An antibody Fv against the FAD assembly factor SdhE

The starting design was an antibody Fv that sat on the FAD assembly factor SdhE, from a Deltaproteobacteria bacterium, using all three VH binding loops and the first loop of VL.

Target sequence: MDEERDIIIKKIRFHASKRSSLELELVLNRFLDRCLESFDCDELLSVEKLLSVDDLELSKAIFRKKSPPVEMEHGLWQRILDSIYEDE

Starting design: VH: EVQLQQFGAELVKPGASVKISCKASGYTFIFQLYDWVKQSHGKSLEWIGDILAFNGDAVYNQKFKGKATLTVDKSSSTAYMELRSLTSEDTAIYYCARLYYWYLKHWGQGTSVTVSS VL: DIVMTQSPSSLSVSAGEKVTMSCKSSQSLYDDYYKKNYLAWYQQKPGQPPKLLISGASTRESGVPDRFTGSGSGTDFTLTISSVQAEDLAVYYCQNTYDEPYTFGAGTKLELK

In silico complex, binder last:
């Protein structure tokens, strides 16, 4: 249970750091640094599923502010989009 | 502070092209979408298209495909719009604007393009 | 393309009067996922670029006076100015921000007597 949580968190950090786009990686890491420690199990699974999406599709969804490419609660998705504007 | 700087006027001949600029400052340029909007004298606003700064991906209003080309220069934090094959119908003020979430929150002062007969 | 229809095309009123202007879209601008109407209102004073007044049909932007109120949902939207001031002389545009192309209405011109 807690060990599975730690495994999922490590997977999330790993896949976020392995994007081919530095811009996508930066925005994802802003989001994760802010939010990851507070996620419940459903949120962790949603994020893990999101990170399975390829860089082109995920970049379009994030930077063009589309609906998420996987099922995701709108509040969680909003927090990802907010990371675009974090330096303002 | 967020700013978009445009030059005020361009006088061009029919059949020529013009490239107008929109220089951004006060935020991370490469994460943002930049929209271009046409306003003919005494007329409404027309959305031309937008461009995502980090990869140059542009989406156009079908009405302006073949007329407008959107580009960015990341090193100078500048968005560009080129208008080709100019006619008197292209005489207008052209605005650049930065999309903030889903709305055009920050606008340049506009560039007046006049196509002389 | 989503057609945005504004009415009336112009209004001429005295300072202090209440004005209401309409914006109608040819299809719903309501997004079930975000629970938002993708409708913006802009004010354009003579010789100036448009200024964002209202986002999401009803959210007043920072620095916009309380006398400006956006309302409506789906296809029918309204901008109300509760007590018109001299500085409100402008053209007001609505914009579809739901789907490309992000079309504007033709505008409502507000004039003061």
């Amino acid at each position: 249970m807690d060990e599975e949580r730690d495994i999922i968190i490590k997977k999330i950090r790993f896949h976020a750091s392995k994007r081919s786009s530095l811009e996508l990686e930066l925005v994802l890491n802003r989001f994760l640094d802010r939010c990851l420690e507070s996620f419940d199990c459903d949120e962790l699974l949603s994020v893990e599923k999101l990170l399975s999406v390829d860089d082109l599709e995920l970049s379009k969804a994030i930077f063009r502010k589309k609906s998420p490419p996987v099922e995701m609660e709108h509040g969680l998705w909003q927090r990802i989009l907010d990371s675009i504007y974090e330096d303002e | 502070e967020v700013q978009l700087q445009q030059f005020g006027a361009e006088l061009v001949k029919p059949g020529a092209s013009v490239k107008i600029s929109c220089k951004a400052s006060g935020y991370t340029f490469i994460f943002q979408l930049y929209d271009w909007v046409k306003q003919s004298h005494g007329k409404s606003l027309e959305w031309i298209g937008d461009i995502l700064a980090f990869n140059g991906d542009a989406v156009y209003n079908q009405k302006f495909k073949g007329k407008a080309t959107l580009t960015v220069d990341k090193s100078s934090s500048t968005a560009y719009m080129e208008l080709r094959s100019l006619t008197s119908e292209d005489t207008a003020i052209y605005y650049c604007a930065r999309l903030y979430y889903w709305y055009l929150k920050h606008w340049g002062q506009g560039t007046s393009v006049t196509v002389s007969s | 393309d989503i057609v945005m229809t504004q009415s009336p095309s112009s209004l001429s009123v005295s300072a202090g009067e209440k004005v209401t202007m309409s914006c109608k879209s040819s299809q719903s601008l309501y997004d079930d996922y975000y629970k938002k109407n993708y409708l913006a209102w802009y004010q354009q004073k003579p010789g100036q670029p448009p200024k964002l007044l209202i986002s999401g049909a009803s959210t007043r932007e920072s620095g916009v006076p309380d006398r400006f109120t956006g309302s409506g949902s789906g296809t029918d939207f309204t901008l109300t100015i509760s007590s018109v001031q001299a500085e409100d002389l402008a053209v007001y545009y609505c914009q579809n921000t739901y789907d490309e192309p992000y079309t504007f209405g033709a505008g409502t011109k507000l004039e003061l007597k």

Residues are numbered sequentially along each chain, not by an antibody scheme. Binder residues carry VH or VL, and those without a prefix belong to the target. All structures and effects described here were computed, and none was confirmed by experiment.

In CDR-H1, VH F31 lay against a largely hydrophobic patch around target L26, V27 and F63. From CDR-H2, VH L52 and VH F54 also met F63, while VH D50 and VH D57 formed salt bridges with R64. In CDR-H3, VH Y100 and VH Y101 rested on Y85, and VH W102 reached K65 and L81. From CDR-L1, VL Y33 and VL Y34 covered the surface around W77. Each mutant was made from, and compared with, the best design so far, called the incumbent.

The first mutant combined VH F31L with VL Y33F and was predicted to strengthen binding. The leucine kept the contacts with E23, L26, V27 and F63 but no longer reached R30 or I84. Without its hydroxyl, VL F33 gave up a hydrogen bond to the M72 backbone and stayed against P68, H74 and W77. Nonpolar contact seemed sufficient at both sites, though neither edit could be credited alone. This mutant became the incumbent.

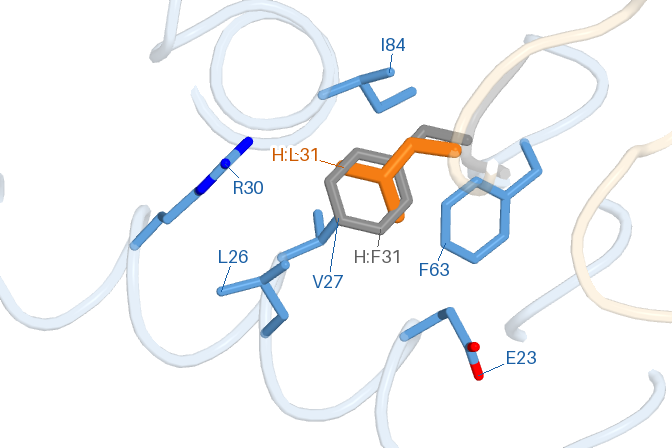
VH F31L is shown near target L26, V27 and F63, with the old side chain gray, the new one orange and target residues blue. Only one of the repeated predictions is pictured each time, with dashes for its possible hydrogen bonds; the text counts only contacts that most of the models share.

VH L52Y with VH F54Y was predicted to weaken binding greatly. VH Y52 still met F63, but VH Y54 left that ring and hydrogen bonded to the L22 backbone. Farther away, VH I30 lost E23 and VH W102 lost its hold on K65. The larger, more polar pair may have fitted poorly around F63 and shifted the other loops.

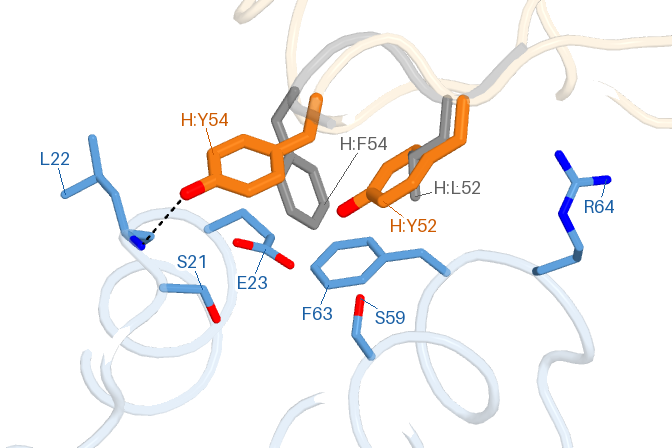
VH F54Y and VH L52Y are shown with target L22, E23 and F63.

Pairing VL F33S with VL Y102E left predicted binding about the same, so the incumbent stayed. Serine exchanged the ring's packing against P68, E73, H74 and W77 for a backbone hydrogen bond to H74, and the glutamate lost the tyrosine's faint contact with K66. A ring at VL 33 thus appeared dispensable, at least in this pairing.

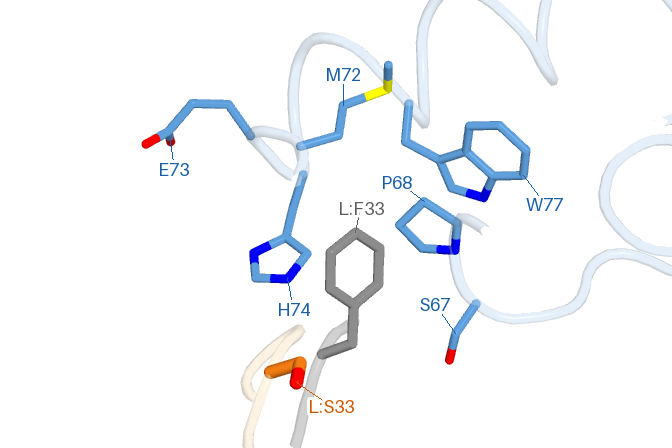
VL F33S is shown with target P68, H74 and W77.

A mutant carrying VH Y101M and VL Y34M was predicted to weaken binding. VH M101 kept the backbone hydrogen bond to Y85 but lost the tyrosine's bond to D82. VL M34 still touched K66 and W77, but no longer hydrogen bonded to them or reached L81. Replacing both rigid rings with flexible chains may have loosened the fit, although each edit's share was unclear.

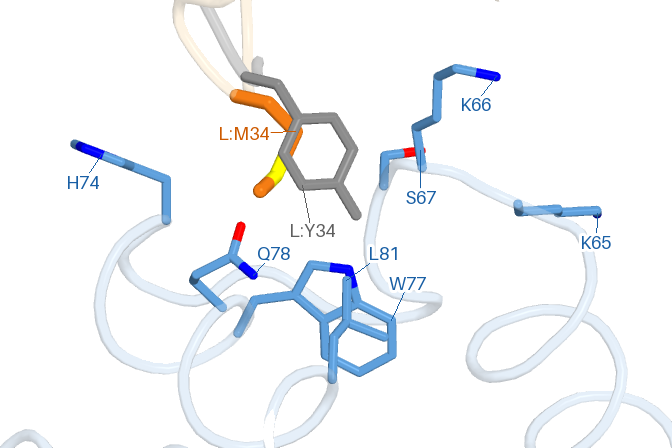
VL Y34M is shown with target K66, W77 and L81.

Together, VH L33F, VH L99F and VL F33L were predicted to weaken binding sharply. In the incumbent, VH L33 lay against R64, VH L99 only grazed K65 and Y85, and VL F33 covered P68 and W77. The mutant could not be placed reliably on the target, so there were no new contacts to explain the loss.

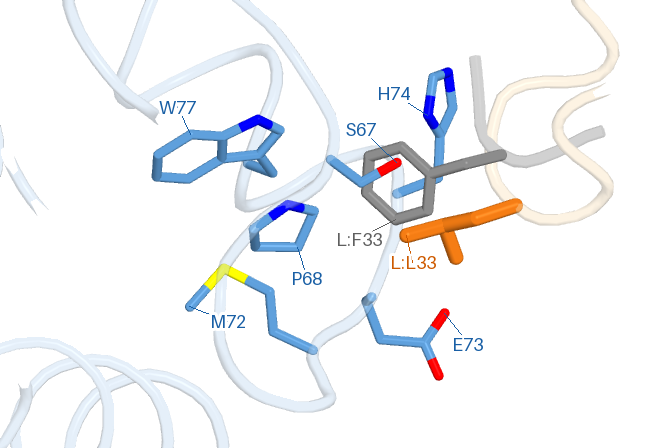
VL F33L is shown with target P68, H74 and W77.

VH L52F and VH Y100E were predicted to weaken binding. The phenylalanine kept F63 and added E23, and the glutamate still lay against Y85, but VH T28 lost its hydrogen bonds to D87 as CDR-H1 changed partners. Extra bulk at VH 52 could have been responsible, as could a negative charge near the target's acidic C-terminal stretch.

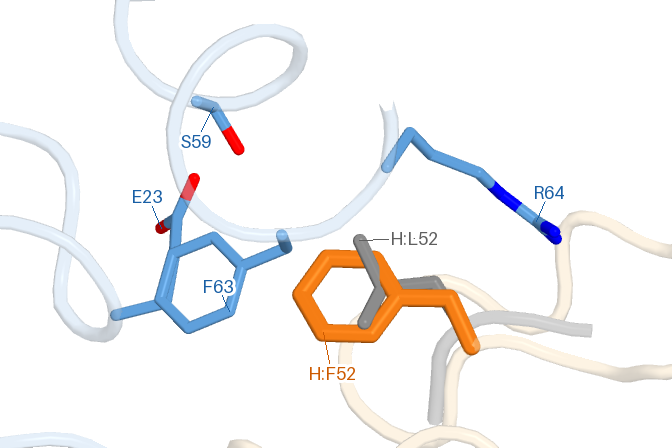
VH L52F is shown with target E23, F63 and R64.

With VH V59Y and VL Y102Q, predicted binding hardly moved, and neither edit was kept. Tyrosine only brushed R64, as valine had, and glutamine lost a marginal contact with K66. Both positions seemed too peripheral to matter much.

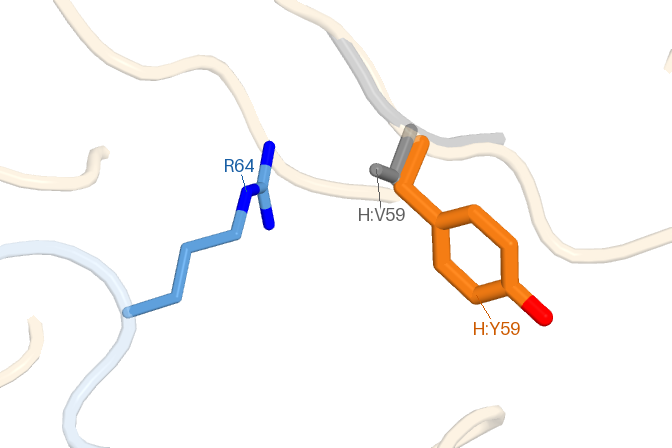
VH V59Y is shown beside target R64.

VH L33N with VL Y34M was predicted to leave binding essentially unchanged, and the incumbent stood. Asparagine only skimmed R64, where leucine had rested against it, and methionine traded the tyrosine's hydrogen bonds and W77 contact for packing against H74 and Q78. New contacts from VH L52 to R64 and from VL Y102 to K66 may have compensated. The hydrogen bonds of VL Y34 did not appear essential.

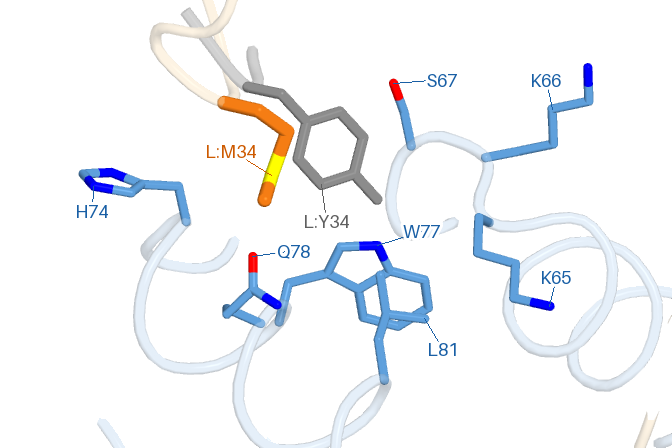
VL Y34M is shown with target H74, W77 and Q78.

The combination of VH L33I and VL Y34F was predicted to strengthen binding. Isoleucine lay against R64 just as leucine had. Phenylalanine shed the hydrogen bonds to K66 and W77 while keeping a ring against K66, W77 and L81. A buried hydroxyl must repay the cost of leaving water, and this one may not have done so, though the branched isoleucine could equally have helped. Both edits entered the incumbent.

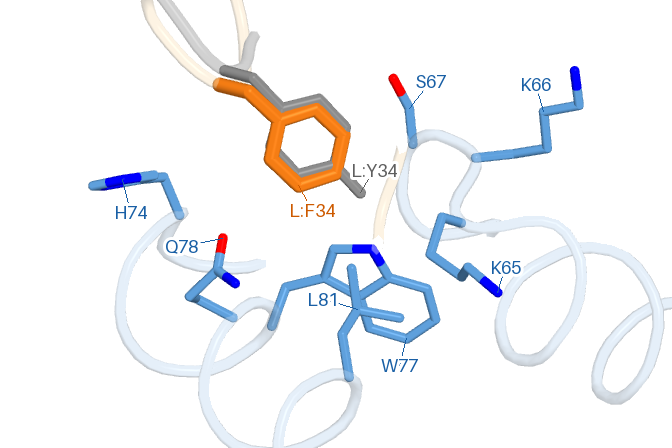
VL Y34F is shown with target K66, W77 and L81.

A mutant with VH F54M, VH Y100M and VH Y101L was predicted to weaken binding severely. It removed the ring lying on E23 and F63 and both rings on Y85, along with the hydroxyl that bonded to D82. No dependable model of the complex emerged, so the loss could not be traced to any one site.

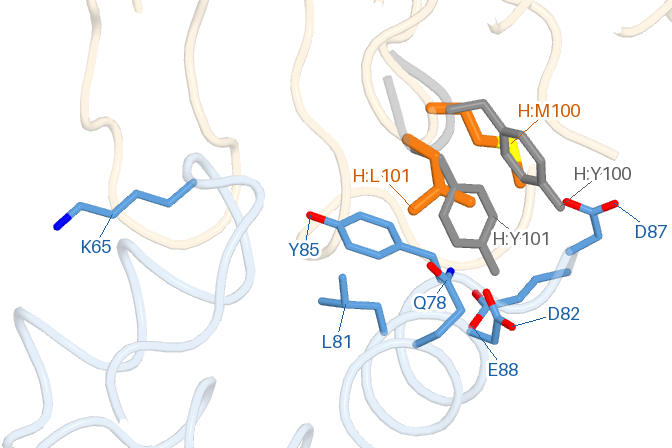
VH Y101L and VH Y100M are shown with target L81, D82 and Y85.

VH Y101M with VL E100D made little difference to predicted binding and was not carried forward. Methionine again lost the hydrogen bond to D82, but lay along L81, D82 and Y85 and preserved the backbone bond to Y85. The shorter VL D100 lost only a glancing contact with K66. A long nonpolar side chain could apparently stand in at VH 101 in this setting.

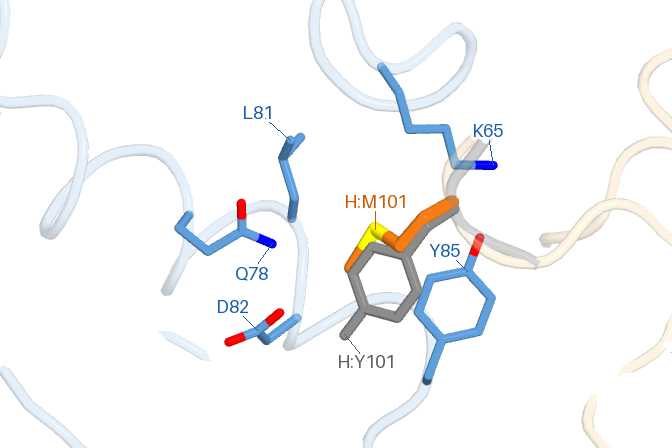
VH Y101M is shown with target L81, D82 and Y85.

Combining VH I33Y with VL F33K was predicted to weaken binding greatly. The tyrosine reached F63 as well as R64, while VH L31 and VH L52 both lost F63. The lysine abandoned H74 and W77 and only grazed P68 and E71. Both mutants with a ring at VH 33 had fared very poorly, which suggested crowding there, although both also altered VL 33.

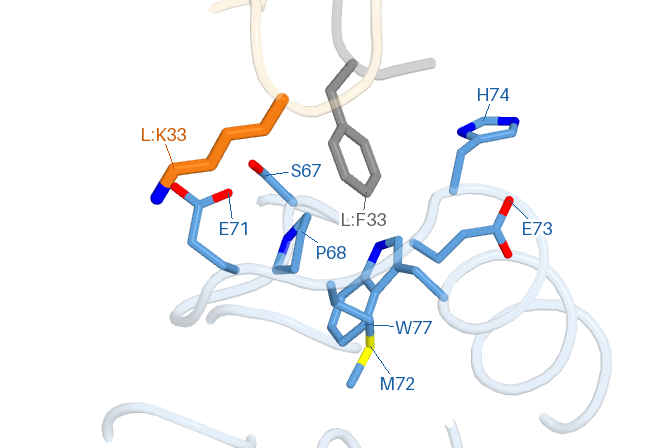
VL F33K is shown with target P68, E71, H74 and W77.

VH I30T, VH Q32H and VH F54M together were predicted to strengthen binding. Threonine kept the contact with E23 and added a hydrogen bond, plausibly suiting a carboxylate better than isoleucine had. Histidine took over the glutamine's place against Y85, and methionine kept E23 and F63. Elsewhere, VH V2 gained E88, and VL F33 and VL F34 gained S67. The edits could not be credited separately, and all three passed into the incumbent. That VH M54 was acceptable here pointed to the paired CDR-H3 edits as the likelier cause of the earlier severe loss.

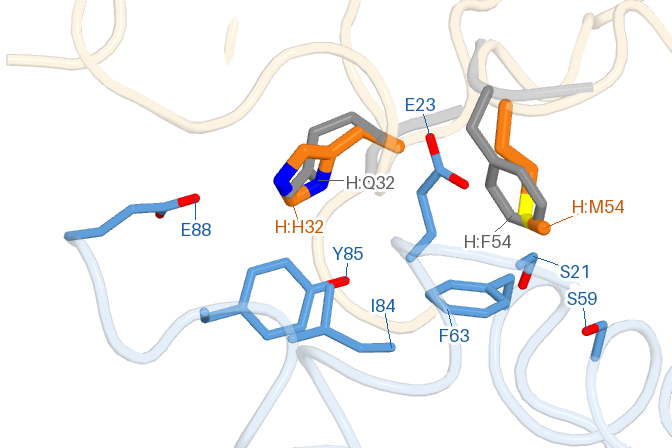
VH F54M and VH Q32H are shown with target E23, F63 and Y85.

VH T28Y with VH L99F left predicted binding much as it was, and the incumbent remained. Tyrosine lost the threonine's side-chain hydrogen bond to D87, kept the backbone one and reached L26, perhaps an even trade. VH F99 stayed at the fringe of K65 and Y85, making it a less likely culprit in the earlier mutant that contained it.

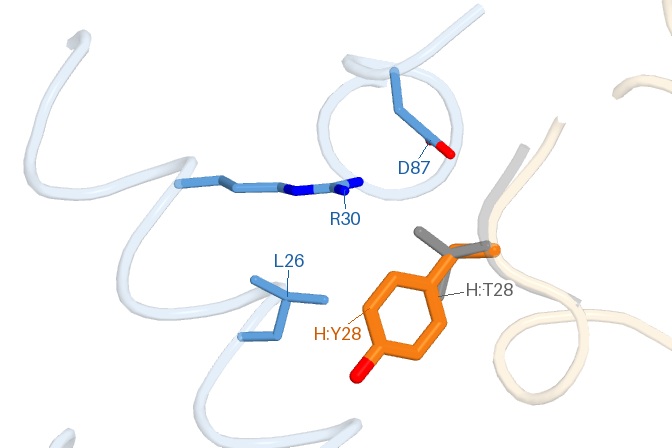
VH T28Y is shown with target L26, R30 and D87.

The pair VH Y100A and VH Y101G was predicted to weaken binding by a wide margin. Alanine made no lasting contact, and glycine only brushed K65, so these positions lost their grip on L81, D82 and Y85. VH T28 also let go of D87. New polar contacts, from VH H32 to E88 and VH K74 to E23, evidently could not replace the missing side-chain surface.

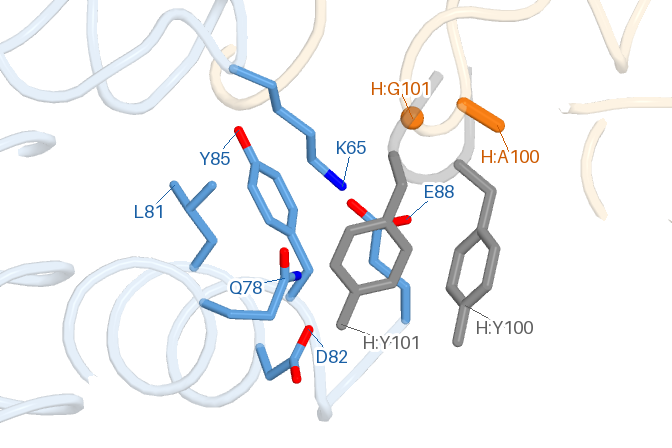
VH Y101G and VH Y100A are shown with target K65, D82 and Y85.

VH G26N with VH T30S was predicted to have little effect on binding and was not adopted. VH 26 made no stable contact as either residue. Serine kept both the threonine's packing and its hydrogen bond with E23, suggesting that a small hydroxyl side chain sufficed without the methyl group.

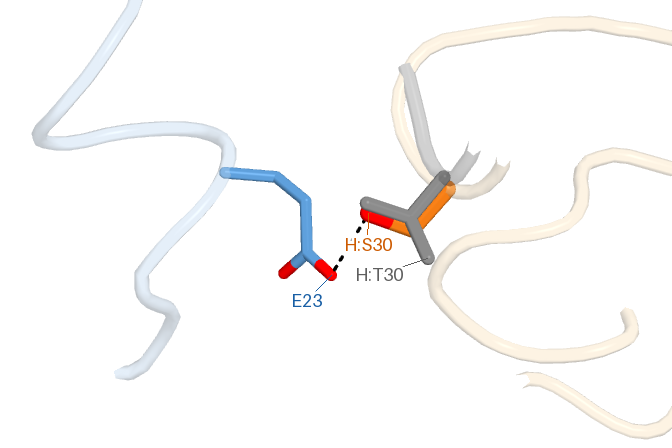
VH T30S is shown beside target E23.

A mutant combining VH L31A, VH M54E and VL F34E was predicted to weaken binding greatly. Alanine no longer reached L26 or V27. VH E54 gained hydrogen bonds to S21 and S59 but brought its negative charge close to E23. VL E34 bonded to H74 and gave up the ring's contacts, including W77 and L81. Lost hydrophobic packing and charge repulsion probably outweighed the new hydrogen bonds.

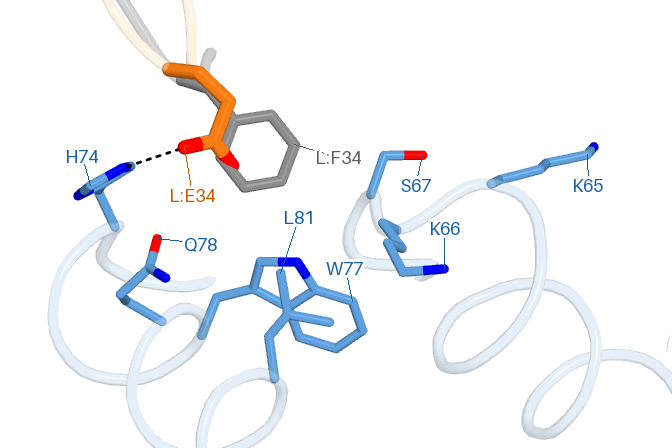
VL F34E is shown with target H74, W77 and L81.

The best design overall carried I30T, F31L, Q32H, L33I and F54M in VH, and Y33F and Y34F in VL. It was predicted to bind far more strongly than the start, with a confidently modelled interface.

Final design: VH: EVQLQQFGAELVKPGASVKISCKASGYTFTLHIYDWVKQSHGKSLEWIGDILAMNGDAVYNQKFKGKATLTVDKSSSTAYMELRSLTSEDTAIYYCARLYYWYLKHWGQGTSVTVSS VL: DIVMTQSPSSLSVSAGEKVTMSCKSSQSLYDDFFKKNYLAWYQQKPGQPPKLLISGASTRESGVPDRFTGSGSGTDFTLTISSVQAEDLAVYYCQNTYDEPYTFGAGTKLELK

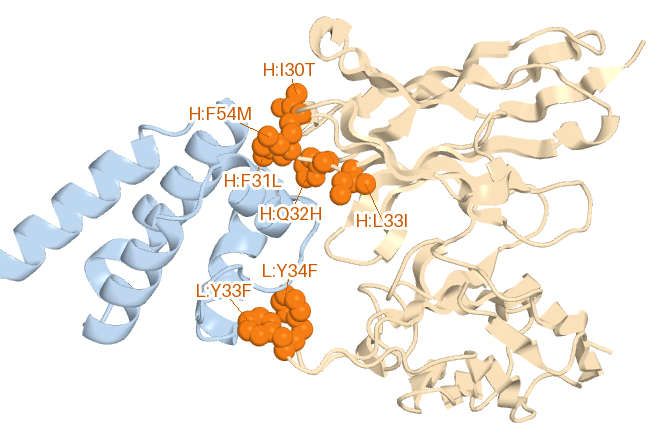
The whole final complex is shown with the target pale blue, the binder pale orange and the side chains that differ from the start as orange spheres.

For this target, the predictions favored moderately sized nonpolar side chains around F63 and R64: leucine at VH 31 and VH 52, isoleucine at VH 33 and methionine at VH 54. Around L81 and Y85 they favored large side chains, with tyrosine at VH 100 and VH 101, although methionine was tolerated at the latter in one pairing. VH H32 also lay on Y85. Near W77 they favored phenylalanine at VL 33 and VL 34, without strictly requiring either ring. Polar groups fitted where they had a partner, as threonine or serine at VH 30 did with E23. The salt bridges from VH D50 and VH D57 to R64 and from VH R98 to E88 remained in the best design, as did the contacts of VH W102, but those residues were never edited.

The predictions disfavored mutants with aromatic rings at VH 33 or VH 52, with both VH Y100 and VH Y101 replaced, with alanine at VH 31, or with glutamate at VH 54, VH 100 or VL 34. Because every mutant carried several edits, these preferences were inferred from combinations. Across them, preserving snug nonpolar packing appeared to count for more than adding hydrogen bonds.